Minibinder design against a Bacillota HTH gntR-type domain-containing protein

Target sequence: MPWEFDNNKPIYLQIMAILKNKIISGEIAPSEKLSSVRDLAQTAGVNPNTMQRALAELERENLVCSNRTSGRYVTDDEELIMNLKNEYAQSYISELVNHLLQFGYTHEQLIHLIKLELEKGETDYVNKIS

Starting binder: SMTRAEIVAAIRRELLEKLARGDLAAVEKALEDLNAVIEAAKERGDDEEYIVLLEDAWDRVYFEYRRRQ

Structure prediction before any mutation:
């Protein structure tokens, strides 16, 4: 299925975000070989020029590497991948905290709400295996 | 005079109008021509923001063209 893109941002930036999410989730593993520019562009439903631009930017960020004999692959630099993952996590946490503080929650209430949500997942797991 | 963003928006609008009228052959030709414009801009080292706008316009017209196939 083709990828879907918002109208408010350049498509090549959205391709970068999609590929970064696949890397930090492990859907594309460290050192894994990427499909060709042509195949990726076809899957995404974009111009090969746009896909090449996105891949070139990921190479500049060292998340994607090129090798004449191996093609393109995800970096084996797991520290770099962890840093990207932490950056994304911090962004989500900042957004959550900002919105909830605007609702009037105290810091202690926020911590409590997060604890309850995490414990809900643990309870669901225990129930599932019982 | 038109800005580059206004020029690209006009290109996109004209192509989408051709597509809405069902002139698929004209859209296909225009997308080929637009690719040539993009490649020429890259070759002469034109402004990257302008090239990105052209690439983005191509992609959005192609998305609509593909949906009608």
């Amino acid at each position: 299925m083709p990828w879907e893109f918002d109208n408010n941002k350049p498509i090549y930036l959205q391709i970068m975000a999609i590929l970064k999410n696949k890397i930090i989730s492990g859907e594309i593993a460290p050192s894994e070989k990427l499909s060709s520019v042509r195949d990726l562009a076809q899957t995404a439903g974009v111009n090969p020029n746009t896909m090449q631009r996105a891949l070139a930017e990921l190479e500049r960020e060292n998340l994607v590497c090129s090798n004449r004999t191996s093609g393109r692959y995800v970096t084996d630099d797991e520290e770099l991948i962890m840093n990207l993952k932490n950056e994304y996590a911090q962004s989500y946490i900042s957004e959550l905290v900002n919105h909830l503080l605007q609702f009037g929650y105290t810091h202690e209430q926020l911590i409590h709400l997060i604890k309850l949500e995490l414990e809900k997942g643990e309870t669901d797991y225990v129930n599932k295996i019982s | 005079s038109m800005t580059r963003a206004e020029i690209v928006a006009a290109i996109r609008r004209e192509l989408l109008e051709k597509l809405a009228r069902g002139d698929l052959a004209a859209v296909e030709k225009a997308l080929e021509d637009l690719n040539a414009v993009i490649e020429a801009a890259k070759e002469r080292g034109d402004d990257e923001e302008y090239i990105v706008l052209l690439e983005d316009a191509w992609d959005r017209v192609y998305f609509e063209y593909r949906r009608r196939q």

Every structure here is a prediction, and each outcome comes from scoring a modelled interface, not from measuring binding.

Round 1 makes E55D in helix 3 of the starting binder, the first baseline. E55 lies against target N49 and forms a salt bridge with target R53. The variant scores far below the baseline and cannot be placed reliably on the target. Aspartate keeps the charge but is one methylene shorter, so reach probably matters here.

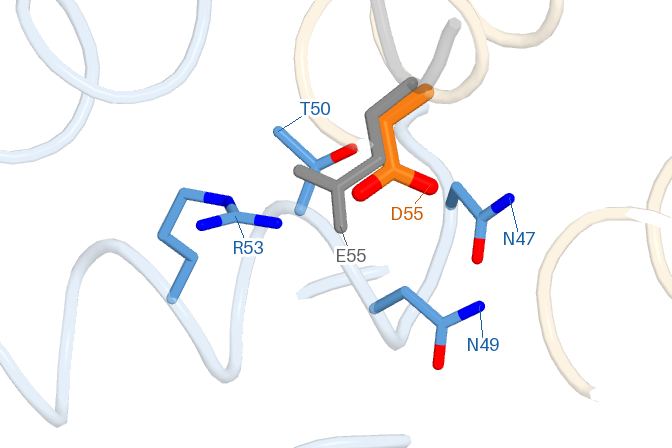
E55D near target N47, N49, T50 and R53, with the old side chain gray, the new one orange and target residues blue. Only one of the repeated predictions is pictured each time, with dashes for its possible hydrogen bonds; the text goes by what most predictions agree on, which may be fewer bonds.

Round 2 tries N35F in helix 2, replacing an asparagine that hydrogen bonds to target N47. This scores below the baseline, with an uncertain binding mode. A phenyl ring cannot supply that bond, which may be the cost.

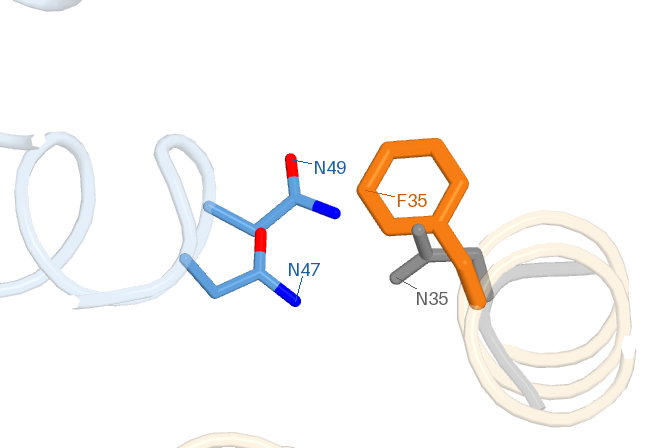
N35F beside target N47 and N49.

In round 3, R66E changes a residue near the end of helix 3 that rests against target P2. The design falls far below the baseline and has no dependable placement. Proline is uncharged, so the known contact does not explain why a charge reversal costs so much.

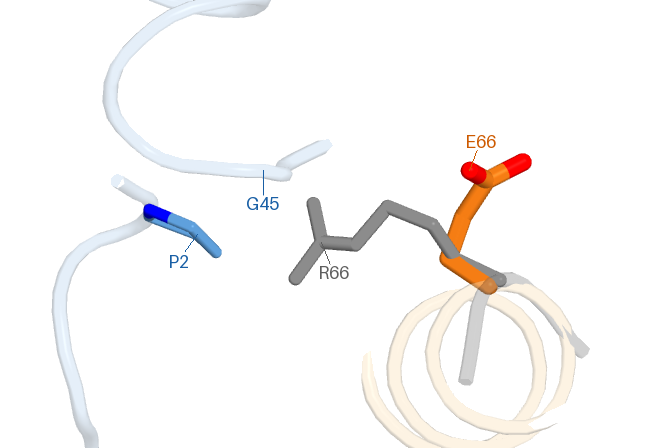
R66E with target P2 and G45.

Round 4 puts R66L at the same contact with target P2. It scores below the baseline, again without a trustworthy model of the complex. Leucine could in principle pack on proline, so arginine seems to offer more than nonpolar surface.

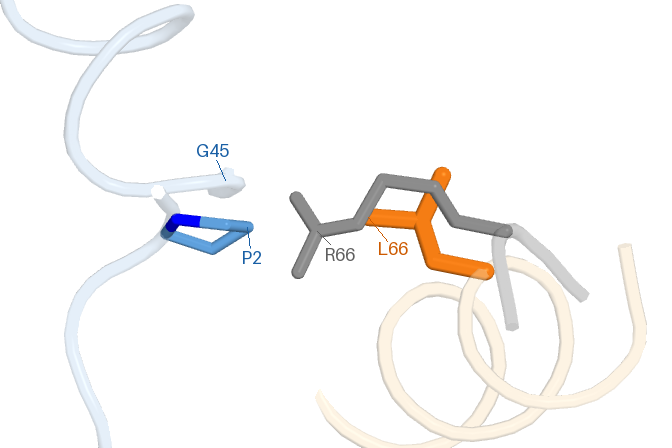
R66L with target P2 and G45.

Round 5 combines E55T/W58F in helix 3, where E55 meets target N49 and R53, and W58 leans on target N47. The pair lands far below the baseline, its position on the target unresolved. Threonine cannot form the salt bridge and phenylalanine offers a smaller ring, but their effects cannot be separated.

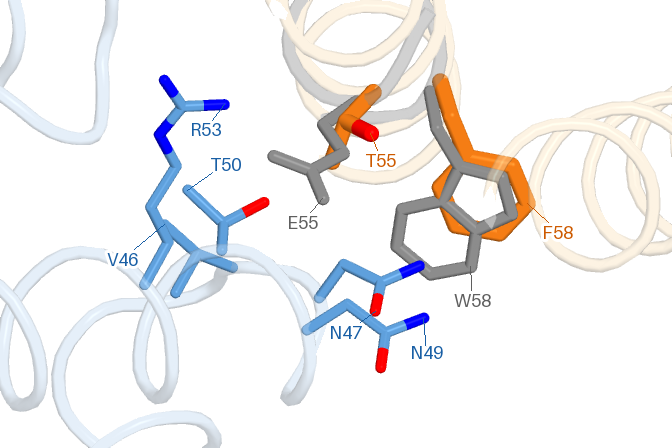
E55T/W58F among target V46, N47, N49, T50 and R53.

Round 6 tests E55Y/D59R, altering the partner of target R53 together with D59. That helix 3 aspartate touches target I11, V46 and T50, and hydrogen bonds to T50 and the N47 backbone. The score is far below the baseline, and no reliable complex emerges. Two acids give way to bulkier residues, and either change could disrupt the polar pairing.

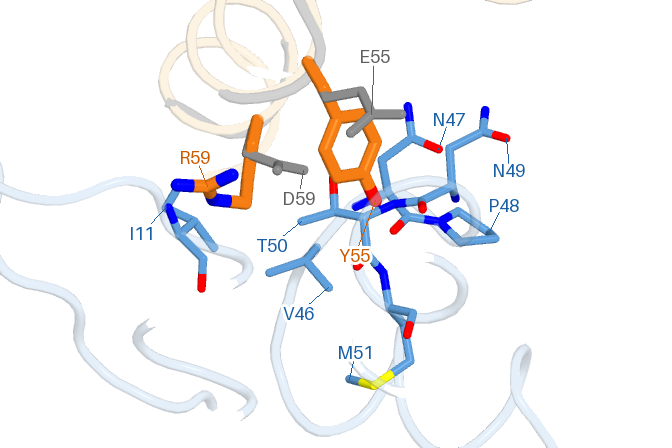
E55Y/D59R laid onto the earlier design's pose, near target I11, V46, N47, N49 and T50.

Round 7 makes V52A, shortening a helix 3 side chain that sits against target Y12 and R53. It scores far below the baseline, with the docking left in doubt. Valine's two extra methyl groups probably fill space that alanine leaves empty.

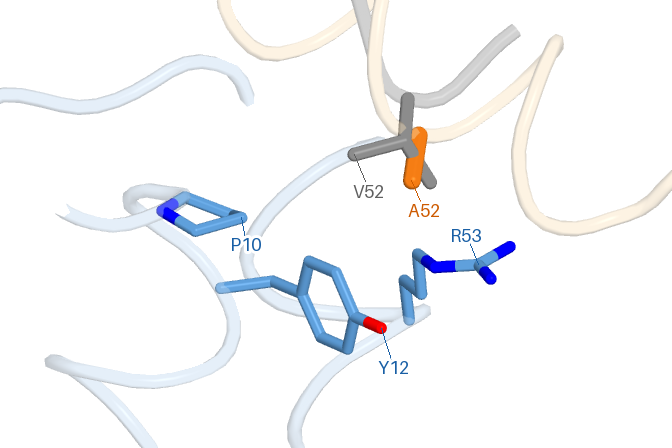
V52A near target P10, Y12 and R53.

Round 8 introduces R66Y where the arginine meets target P2. The variant comes in far below the baseline and lacks a convincing pose. Aromatic rings often stack on proline, but tyrosine apparently cannot stand in for the long, flexible, positive side chain.

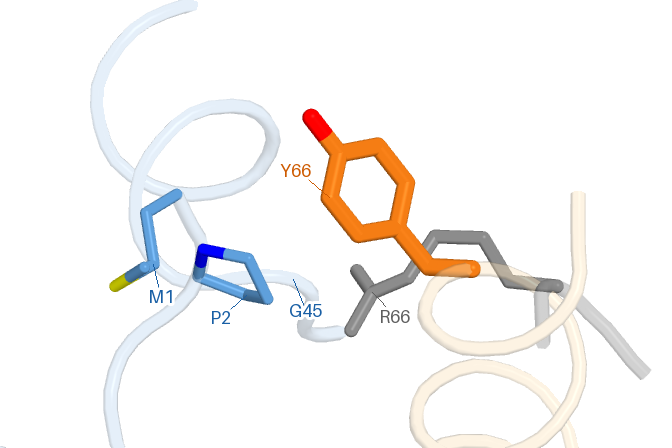
R66Y with target M1, P2 and G45.

Round 9 pairs E48G/R60F in helix 3. E48 forms a salt bridge with target R53, while R60 hydrogen bonds to target N7 and the backbones of D6 and K9, and packs against N7 and I11. Together they score below the baseline. G48 hardly reaches R53, and F60 keeps only the packing on N7. Either loss of polar contacts could be responsible, as could glycine's tendency to loosen a helix.

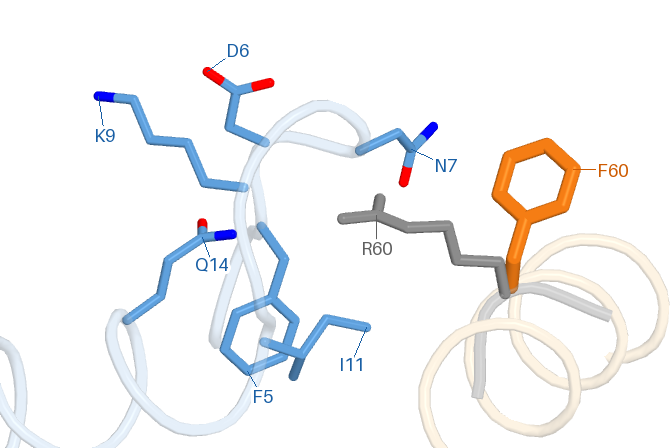
R60F near target D6, N7, K9 and I11.

Round 10 makes A10E/F63M, in helices 1 and 3 respectively, where neither original residue contacts the target consistently. This design scores above the baseline and replaces it. E10 still makes no lasting contact, while M63 packs against target F5. Flexible methionine may fit this nonpolar spot better than a rigid ring, although a contribution from A10E cannot be excluded.

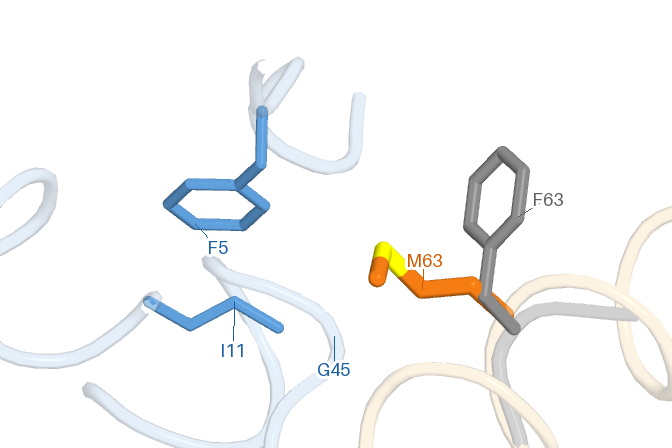
F63M with target F5, I11 and G45.

Round 11 adds E39D/D59A to the new baseline. E39, in helix 2, hydrogen bonds to target N49, and D59 is bonded to target T50 and the N47 backbone. The result is far below the baseline, with no clear binding mode. Alanine cannot make D59's hydrogen bonds and D39 may be too short for N49, so both are suspects.

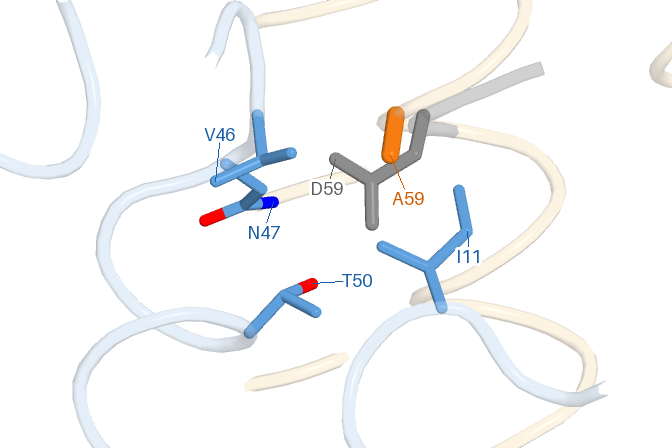
D59A near target I11, V46, N47 and T50.

Round 12 tries K42R in helix 2, where the lysine hydrogen bonds to target N49 and lies near the similarly charged target R53. The variant scores above the baseline and is carried forward. R42 keeps the hydrogen bond and now also packs against N49, as does binder I38. The broad guanidinium group probably helps enclose N49, enough to outweigh any repulsion from R53, which remains close.

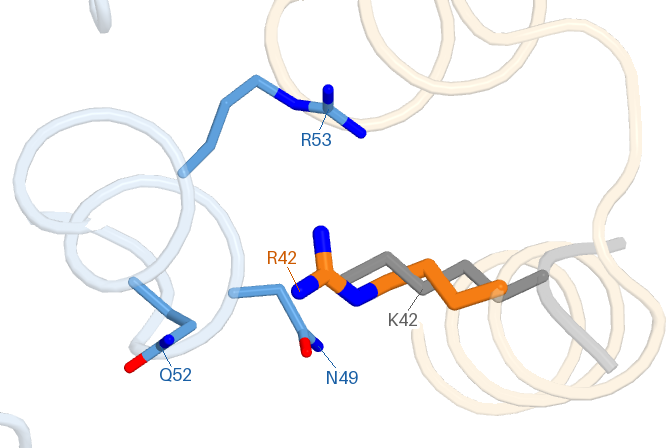
K42R beside target N49, Q52 and R53.

Round 13 applies E55I/D59Y to the acids that engage target R53 and target N47 and T50, respectively. It scores far below the baseline, and the model finds no secure placement. Largely nonpolar side chains seem ill suited to this polar patch, though neither mutation is tested alone.

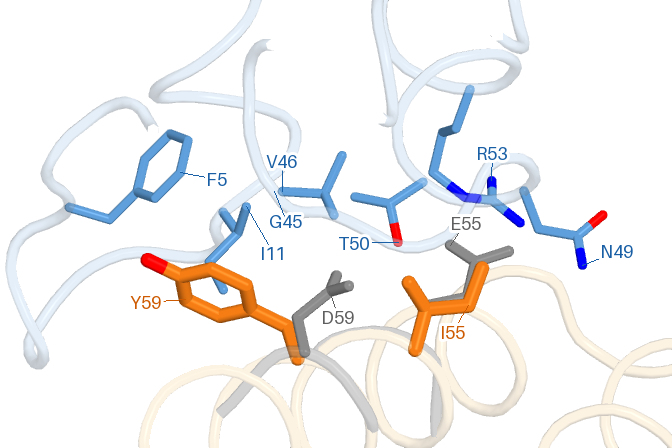
E55I/D59Y laid onto the earlier design's pose, near target I11, V46, N49, T50 and R53.

Round 14 makes D56M/R60E in helix 3. D56 touches target I11 and hydrogen bonds to its backbone, and R60 bonds to the target loop at D6, N7 and K9. The design drops far below the baseline. M56 lies against target P10 instead, E60 merely touches N7, and binder N35 gains a hydrogen bond to target N49. The lost backbone bonds are the likely cause: methionine is a poor acceptor, and glutamate cannot donate to carbonyls as arginine does.

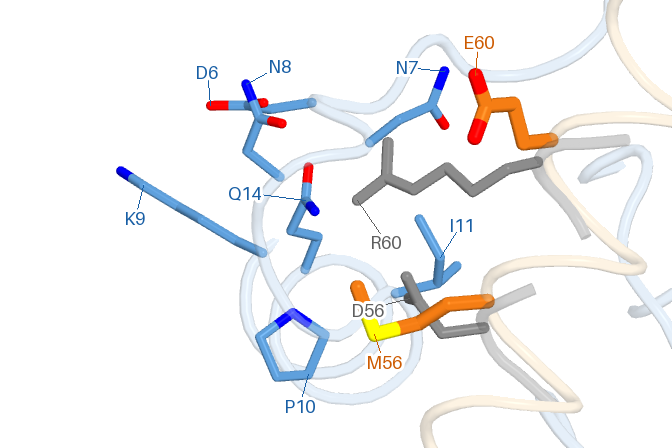
D56M/R60E along target D6, N7, K9, P10 and I11.

Round 15 repeats R66Y on the current baseline, where R66 both rests on target P2 and hydrogen bonds to the target G45 backbone. The score is far below the baseline. Y66 retains the P2 contact but loses the bond. Arginine's ability to reach and donate to a backbone carbonyl may therefore be what glutamate, leucine and tyrosine all fail to replace.

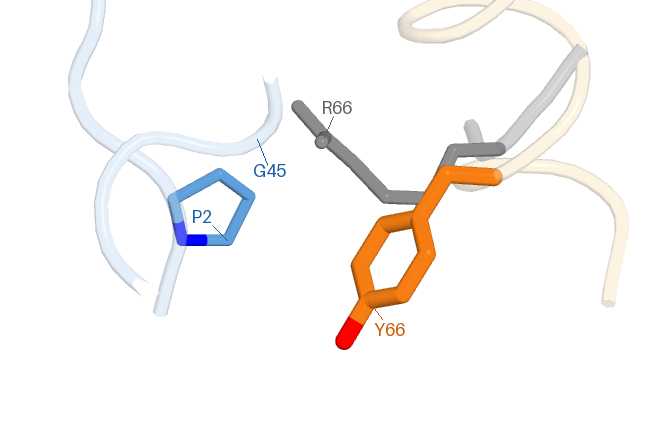
R66Y with target P2 and G45.

Round 16 tests E55Q, at the glutamate that packs on target N49 and pairs with target R53. It scores below the baseline. Q55 keeps the packing, but the salt bridge becomes a hydrogen bond, and binder R42 is no longer close to R53. Alongside E55D, this suggests that both length and charge count, with lost length costing more.

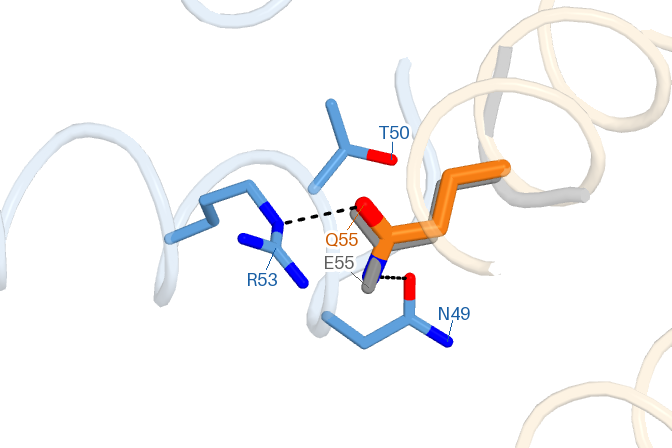
E55Q near target N49, T50 and R53.

The best design is the round 12 baseline, carrying A10E/K42R/F63M. It scores far above the starting binder, and its interface is predicted with confidence.

Final binder: SMTRAEIVAEIRRELLEKLARGDLAAVEKALEDLNAVIEAARERGDDEEYIVLLEDAWDRVYMEYRRRQ

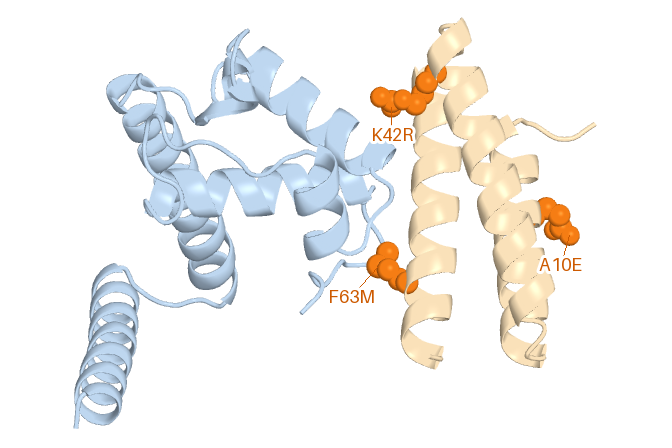
The final complex, with the target pale blue, the binder pale orange and side chains that differ from the start as orange spheres.

For this target, the predictions favor an interface carried mainly by binder helix 3, with helix 2 closing around target N47 and N49. On the binder, they favor glutamate at 55 to reach target R53, valine at 52 against target Y12, asparagine at 35 for target N47, and arginine at 42 and 66 for target N49 and the G45 backbone.

Evidence from paired mutations is less direct. It supports keeping binder E48 near target R53, W58 against target N47, and D56, D59 and R60 for hydrogen bonds to the target backbone. It also supports methionine at 63, which packs on target F5 and I11 in the final model. The predictions argue against shortening binder E55 or V52, neutralizing or reversing the interface charges, and trading hydrogen-bonding side chains for nonpolar bulk.